User: What surface of the DUF4124 domain-containing protein from an unclassified Sphingobacterium does this nanobody cover?

Target: MMVLALVIGVATMSFKMASSSQVFHYTDTADPGNFANPANWEPGGVTGGCTPGETYPCEITVEDQQDLITQLDGKDNEDVLIMADNTRD

Starting nanobody: QVQLVESGGGSVQAGGSLRLSCAASGNIRSIKALGWFRQGPGKEREGVASINRVLGDTYYTDSVKGRFTISQDNAKNTIYLQMNSLKPEDTAMYFCAGLRLGRTGYLEPDEYDYWGRGTQVTVSS

Here is the predicted structure of the unmutated complex.
């Protein structure tokens, strides 16, 4: 009986090695000017790509929406510009 | 506008270690990443290691992986390069450099906008 519990524990640790990623894009609509508000970010990349610039974040790659919330928490606008994949005007 | 000041260079024997420091000052809010570059005798400047200032993601050229470690202290706006198991081919002038927002080449010298004056590292056999 004890051996079965150890096998289950090893199996759960194995799935932790897998990684995933999702791209979110910044909209500046729900809370304009607050780059760290998760409500300003929508799933998916920008259709046609981001026009280069330094004013707004454009796309960010994270594991999932919960990771987006965690990564943005406590960040100011300059932090978000740096952590984003790219920026735009 | 942005000033980068390297320190910690010197001479060591092969197998030895050195730790470089780079202090950034001025308008650093536009700096996405800080990095180390080097130029050996008769060679072109090459990327060594860099770090994204917010995410903490690190990038290394293949020849230093496992031997060199980049790190940062954001409270001091300073990055470090711990160089272990040094080889004569690591002999170079080492430069600190700053990557602006909008750039994507973390180890590409042509992408970096701000440069320090460099610190010499000499590794003798």
């Amino acid at each position: 009986m004890m051996v079965l519990a150890l096998v289950i524990g090893v199996a759960t640790m194995s799935f932790k090695m897998a990684s995933s990623s999702q791209v979110f894009h910044y909209t500046d609509t729900a809370d304009p000017g607050n780059f760290a508000n998760p409500a300003n970010w929508e799933p998916g990349g920008v259709t046609g790509g981001c026009t280069p610039g330094e004013t707004y974040p454009c796309e960010i790659t994270v594991e999932d929406q919960q990771d987006l919330i965690t990564q943005l928490d406590g960040k100011d606008n300059e932090d978000v510009l740096i952590m984003a994949d790219n920026t735009r005007d | 506008q942005v000033q980068l000041v390297e320190s910690g260079g010197g001479s060591v024997q092969a197998g030895g270690s050195l730790r470089l420091s780079c202090a950034a000052s001025g308008n650093i809010r536009s700096i996405k990443a800080l990095g180390w570059f080097r130029q050996g005798p008769g060679k072109e400047r090459e990327g060594v290691a860099s770090i994204n200032r917010v995410l903490g993601d690190t990038y290394y050229t293949d020849s230093v992986k496992g031997r060199f470690t980049i790190s940062q202290d954001n409270a001091k706006n300073t990055i470090y390069l711990q160089m272990n198991s040094l080889k004569p081919e690591d002999t170079a002038m080492y430069f600190c450099a700053g990557l602006r927002l909008g750039r994507t080449g973390y180890l590409e010298p042509d992408e970096y906008d701000y440069w320090g004056r460099g610190t010499q590292v000499t590794v003798s056999s």

Expert: Mainly a helix bearing hydrophobic Leu81, Ile82 and Met83 beside acidic Glu78 and Asp79, plus a loop carrying Glu54. Numbering runs sequentially along each chain, without an antibody scheme. All structures and binding effects here are computed, not measured.

User: Before I put p.Val54Trp on the order sheet, tell me: is it predicted to hurt binding?

Expert: Yes, predicted binding suffers badly. The binder's Val54, in CDR2, rests against the target's Asp79, Ile82 and Met83. With tryptophan, no reliable binding arrangement emerges, perhaps because its double ring is too bulky for that spot.

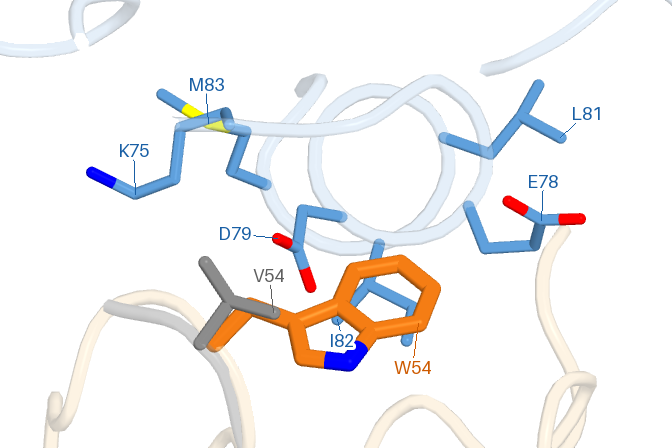
Substitution p.Val54Trp overlaid on the earlier pose near target Asp79, Ile82 and Met83, with the old side chain gray, the new orange and target residues blue. These views use one predicted model apiece and draw its polar contacts as dashes; a bond that most other predictions lack is treated as absent in the text.

User: What happens to binding in the p.Asn52His/p.Leu55Ile/p.Leu101Phe variant?

Expert: It is predicted to fall steeply. In CDR2, Asn52 hydrogen-bonds to the target's Ile82 backbone and Leu55 contacts its Met83, while CDR3's Leu101 lies against target Glu54, Leu81 and Ile82. The variant's placement is uncertain, and no single substitution can be blamed.

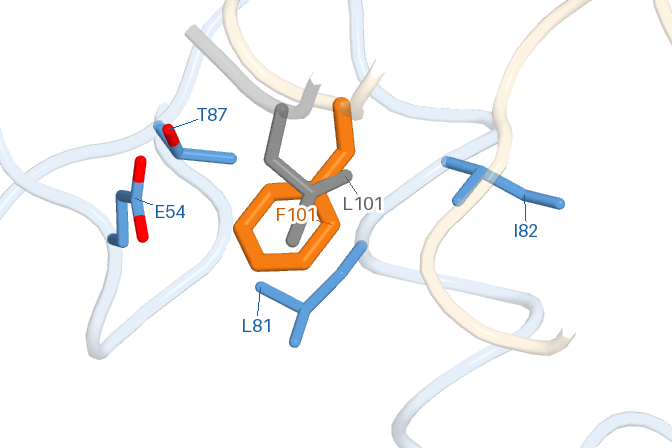
Substitution p.Leu101Phe with target Glu54, Leu81, Ile82 and Thr87.

User: Pick the right word for the p.Asn52Val/p.Val54Pro/p.Arg100Tyr variant's binding: stronger or weaker?

Expert: Much weaker in the prediction, with no dependable docking. Valine cannot make the side-chain hydrogen bond of the binder's Asn52, proline constrains CDR2, and tyrosine removes the salt bridge from CDR3's Arg100 to target Glu54. Any of these might contribute.

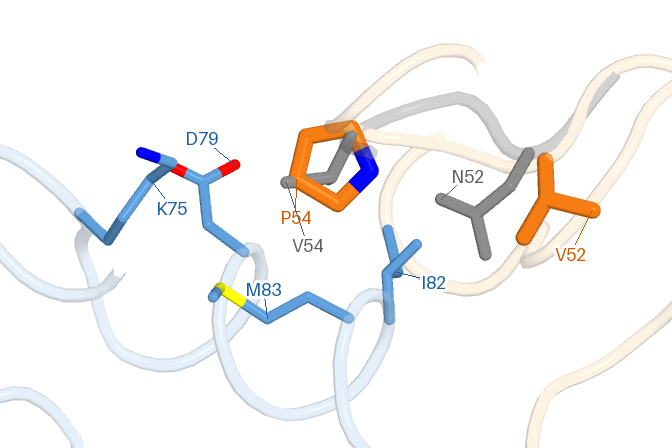
Substitutions p.Val54Pro/p.Asn52Val overlaid on the earlier pose near target Asp79, Ile82 and Met83.

User: Is the p.Gly102Ser variant predicted to bind the target more strongly?

Expert: Yes, it is predicted to bind more strongly. CDR3's Gly102 only grazes target Thr87. Serine settles against target Glu54, hydrogen-bonding through both side chain and backbone, and the binder's Leu101 gains a backbone hydrogen bond to Thr87. The small hydroxyl group seems to help anchor the loop. This variant becomes the incumbent, the design to beat and build on.

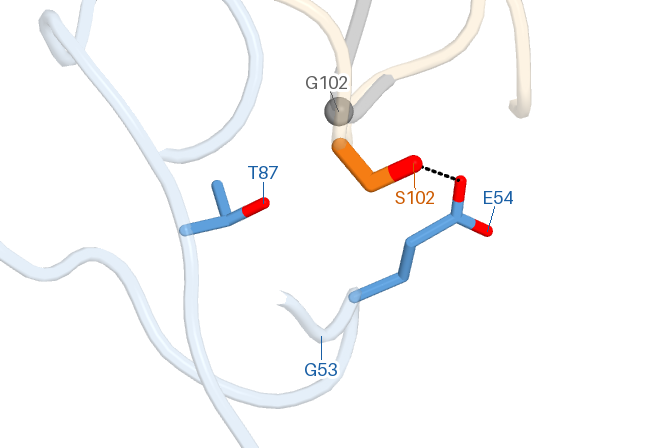
Substitution p.Gly102Ser with target Gly53, Glu54 and Thr87.

User: Does p.Arg100Tyr alone disrupt the binder's association with the target?

Expert: Yes, modelled association is severely disrupted. Tyrosine touches and hydrogen-bonds to target Glu54, but cannot replace arginine's salt bridge. The binder's Leu101 also loses its contact with Glu54 and its bond to Thr87, and Ser102 loses its backbone bond to Glu54. The charge pair may hold this stretch of CDR3 in place.

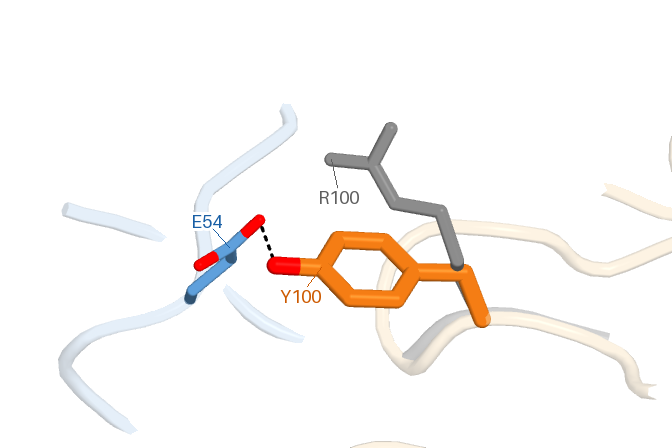
Substitution p.Arg100Tyr with target Glu54.

User: Before I order p.Lys32Asn/p.Asn52Gly/p.Ser102Asn, does it hurt binding?

Expert: Yes, predicted binding suffers heavily. In the incumbent, CDR1's Lys32 leans on target Ile82 and hydrogen-bonds to the Asp85 backbone, while the binder's Asn52 and Ser102 bond to Ile82 and Glu54. The variant alters all these polar links together and finds no convincing fit, so their separate roles stay unresolved.

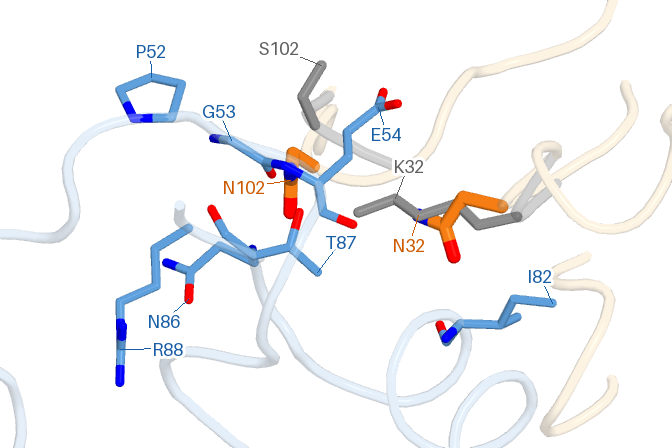
Substitutions p.Ser102Asn/p.Lys32Asn overlaid on the earlier pose near target Glu54, Ile82 and Thr87.

User: What happens to binding in the p.Arg29Ser variant?

Expert: It likely stays put, according to the prediction. CDR1's Arg29 lies against target Glu78 and forms a salt bridge with it, whereas serine merely brushes Glu78 and Ile82. That bridge appears dispensable, perhaps because water competes for the charges. The incumbent keeps its arginine.

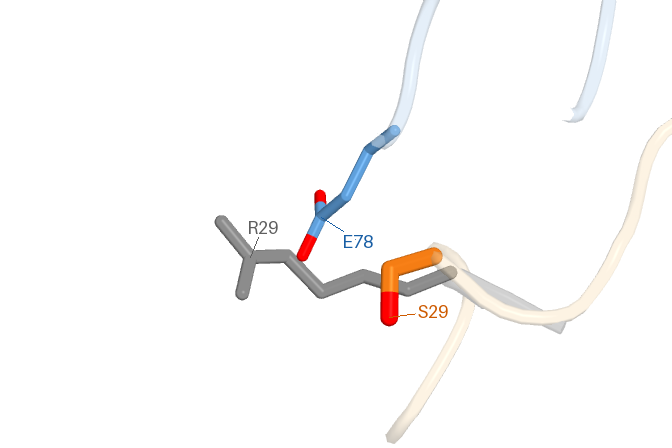
Substitution p.Arg29Ser with target Glu78.

User: Is binding stronger or weaker with p.Arg29Tyr/p.Leu55Glu/p.Leu101Ile?

Expert: Far weaker, as computed, and without a trustworthy pose. The binder's Arg29 can no longer pair with target Glu78, a negative charge replaces the leucine beside target Met83, and the side chain against Leu81 and Ile82 changes shape. Glutamate may suit this acidic target poorly, but its effect is not isolated.

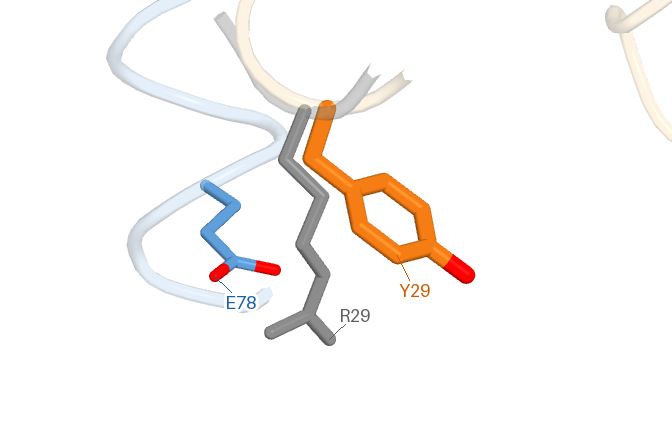
Substitution p.Arg29Tyr overlaid on the earlier pose near target Glu78.

User: Is the p.Leu55Arg variant predicted to bind more strongly?

Expert: Yes, it comes out stronger in the prediction. Like leucine, the binder's Arg55 lies against target Met83, but it also hydrogen-bonds to the target's Thr61 backbone and Gln71. Its long chain apparently preserves the packing while its tip reaches polar partners. The binder's Arg29 also gains a salt bridge to target Asp76. This is the new incumbent.

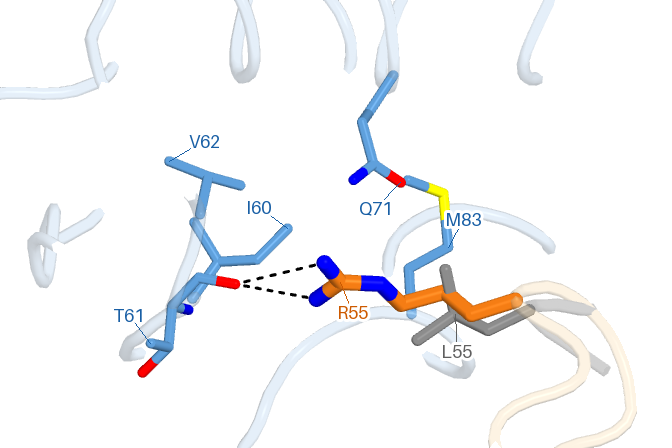
Substitution p.Leu55Arg with target Thr61, Gln71 and Met83.

User: Does p.Arg29Ser/p.Arg100Tyr/p.Leu101Arg disrupt association?

Expert: Yes, predicted association is greatly weakened. The binder's Ser29 gives up the bridges to target Asp76 and Glu78, and Tyr100 trades the Glu54 bridge for a hydrogen bond and packing. Arg101 pairs with target Glu78 and still touches Leu81, but abandons Glu54, Ile82 and Thr87. The binder's Ser102 loses its hydrogen bonds to Glu54. Tyr100 is already costly alone, so Arg101 cannot be judged separately.

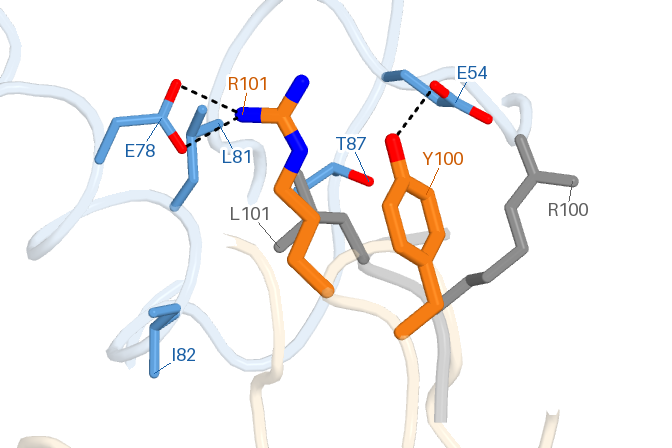
Substitutions p.Leu101Arg/p.Arg100Tyr with target Glu54, Glu78, Leu81 and Ile82.

User: Before p.Glu108Asp goes on the order sheet, does it hurt binding?

Expert: No, it is predicted to be essentially neutral. This CDR3 position makes no lasting contact with the target as either residue, and the shorter side chain keeps the same charge. The incumbent stands.

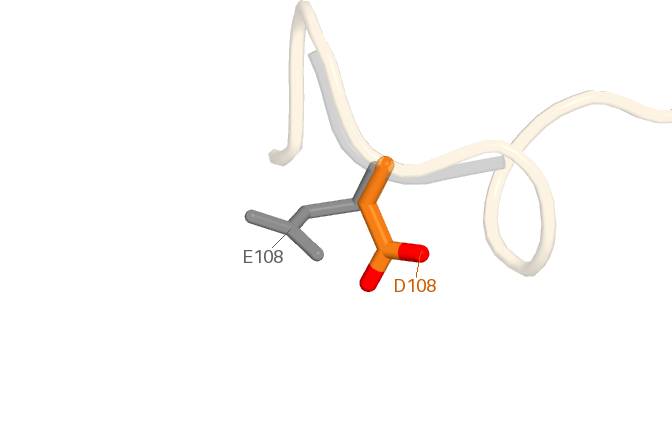
Substitution p.Glu108Asp, with no target residue close enough to draw.

User: What happens to binding in the p.Pro109Val variant?

Expert: Modelled binding stays about level. Neither proline nor valine engages the target steadily from this part of CDR3, and the loop seems to manage without proline's rigidity. The incumbent is unchanged.

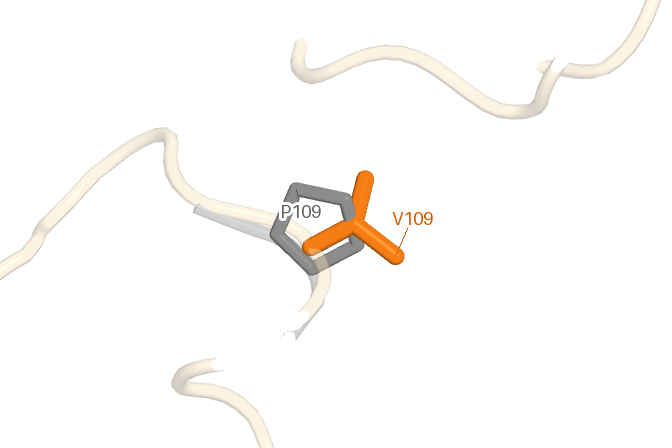
Substitution p.Pro109Val, with no target residue near enough to show.

User: Pick the word for p.Val54Ala: stronger or weaker?

Expert: Weaker, by a wide predicted margin. The incumbent's Val54 nestles against target Lys75, Asp79, Ile82 and Met83, while alanine reaches only the last two. Taken with the tryptophan result, this suggests a site sensitive to size, which alanine underfills and a large ring overfills.

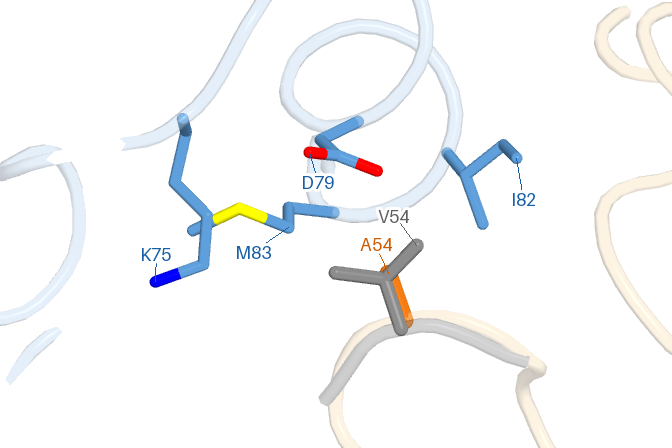
Substitution p.Val54Ala with target Lys75, Asp79, Ile82 and Met83.

User: Is the p.Ser30Asn/p.Pro109Val/p.Asp113Ala variant predicted to bind more strongly?

Expert: Yes, predicted binding improves, making this the incumbent. CDR1's Asn30 just skims target Glu54, where serine had no stable contact, and CDR3 positions 109 and 113 stay out of steady contact. The binder's Arg53 now rests on target Ile82, while Arg29 loses both salt bridges. These contacts do not clearly explain the gain. Val109 is neutral alone, and the other substitutions are not separated.

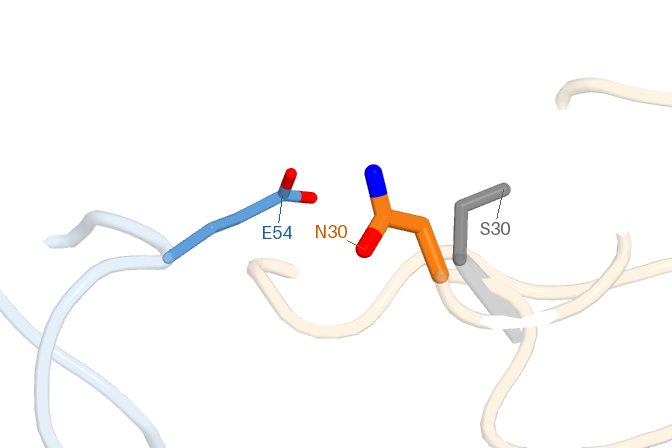
Substitution p.Ser30Asn with target Glu54.

User: Does p.Lys32Arg/p.Asn52Ser/p.Arg55Tyr disrupt association?

Expert: Yes, computed association deteriorates sharply, leaving no credible arrangement. The binder's Lys32, Asn52 and Arg55 hydrogen-bond to the target backbone at Asp85, Ile82 and Thr61, respectively. Such bonds depend on reach and angle, so even polar replacements may miss them, though the responsible substitution is unknown.

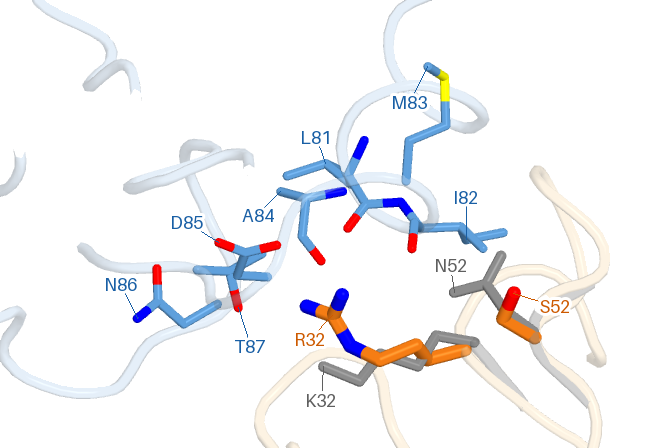
Substitutions p.Lys32Arg/p.Asn52Ser overlaid on the earlier pose near target Ile82 and Asp85.

User: Before I order p.Arg100Val, does it hurt binding?

Expert: Yes, predicted binding suffers greatly. Short, uncharged valine hardly reaches target Glu54, so the salt bridge disappears. The binder's Arg29 regains its bridge to target Glu78, but that does not compensate. As with tyrosine, losing the positive charge at position 100 is the likely cost.

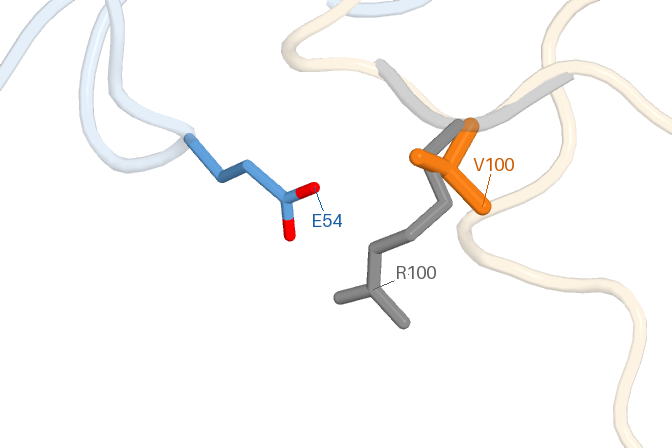
Substitution p.Arg100Val with target Glu54.

User: Which design comes out best overall?

Expert: The incumbent carrying p.Ser30Asn/p.Leu55Arg/p.Gly102Ser/p.Pro109Val/p.Asp113Ala. It is predicted to bind far better than the starting nanobody, with a confidently modelled interface.

Final nanobody: QVQLVESGGGSVQAGGSLRLSCAASGNIRNIKALGWFRQGPGKEREGVASINRVRGDTYYTDSVKGRFTISQDNAKNTIYLQMNSLKPEDTAMYFCAGLRLSRTGYLEVDEYAYWGRGTQVTVSS

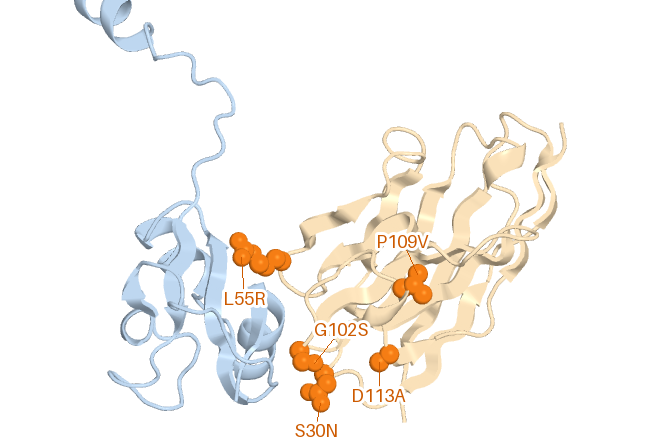
The whole final complex, with the target pale blue, the binder pale orange and side chains that differ from the start as orange spheres.

User: What does this target want from a binder?

Expert: The predictions favor a close fit on its helix and a polar grip on its Glu54. On the helix, that means a compact hydrophobic side chain like valine at binder position 54, and a long one with a hydrogen-bonding tip, arginine, at 55, spanning target Met83 and the Thr61 backbone. For target Glu54, they favor positively charged arginine at binder position 100 and a small hydrogen-bond donor, serine, at 102.

The binder's Leu101 supplies hydrophobic packing against target Leu81 and Ile82, while its Lys32 and Asn52 bond to the target backbone. Keeping them is prudent, although they change only in combinations. Binder positions 29, 108 and 109 tolerate the single substitutions tried.

The predictions argue against much larger or smaller side chains at binder position 54, removing the charge at 100, and replacing several interface residues at once.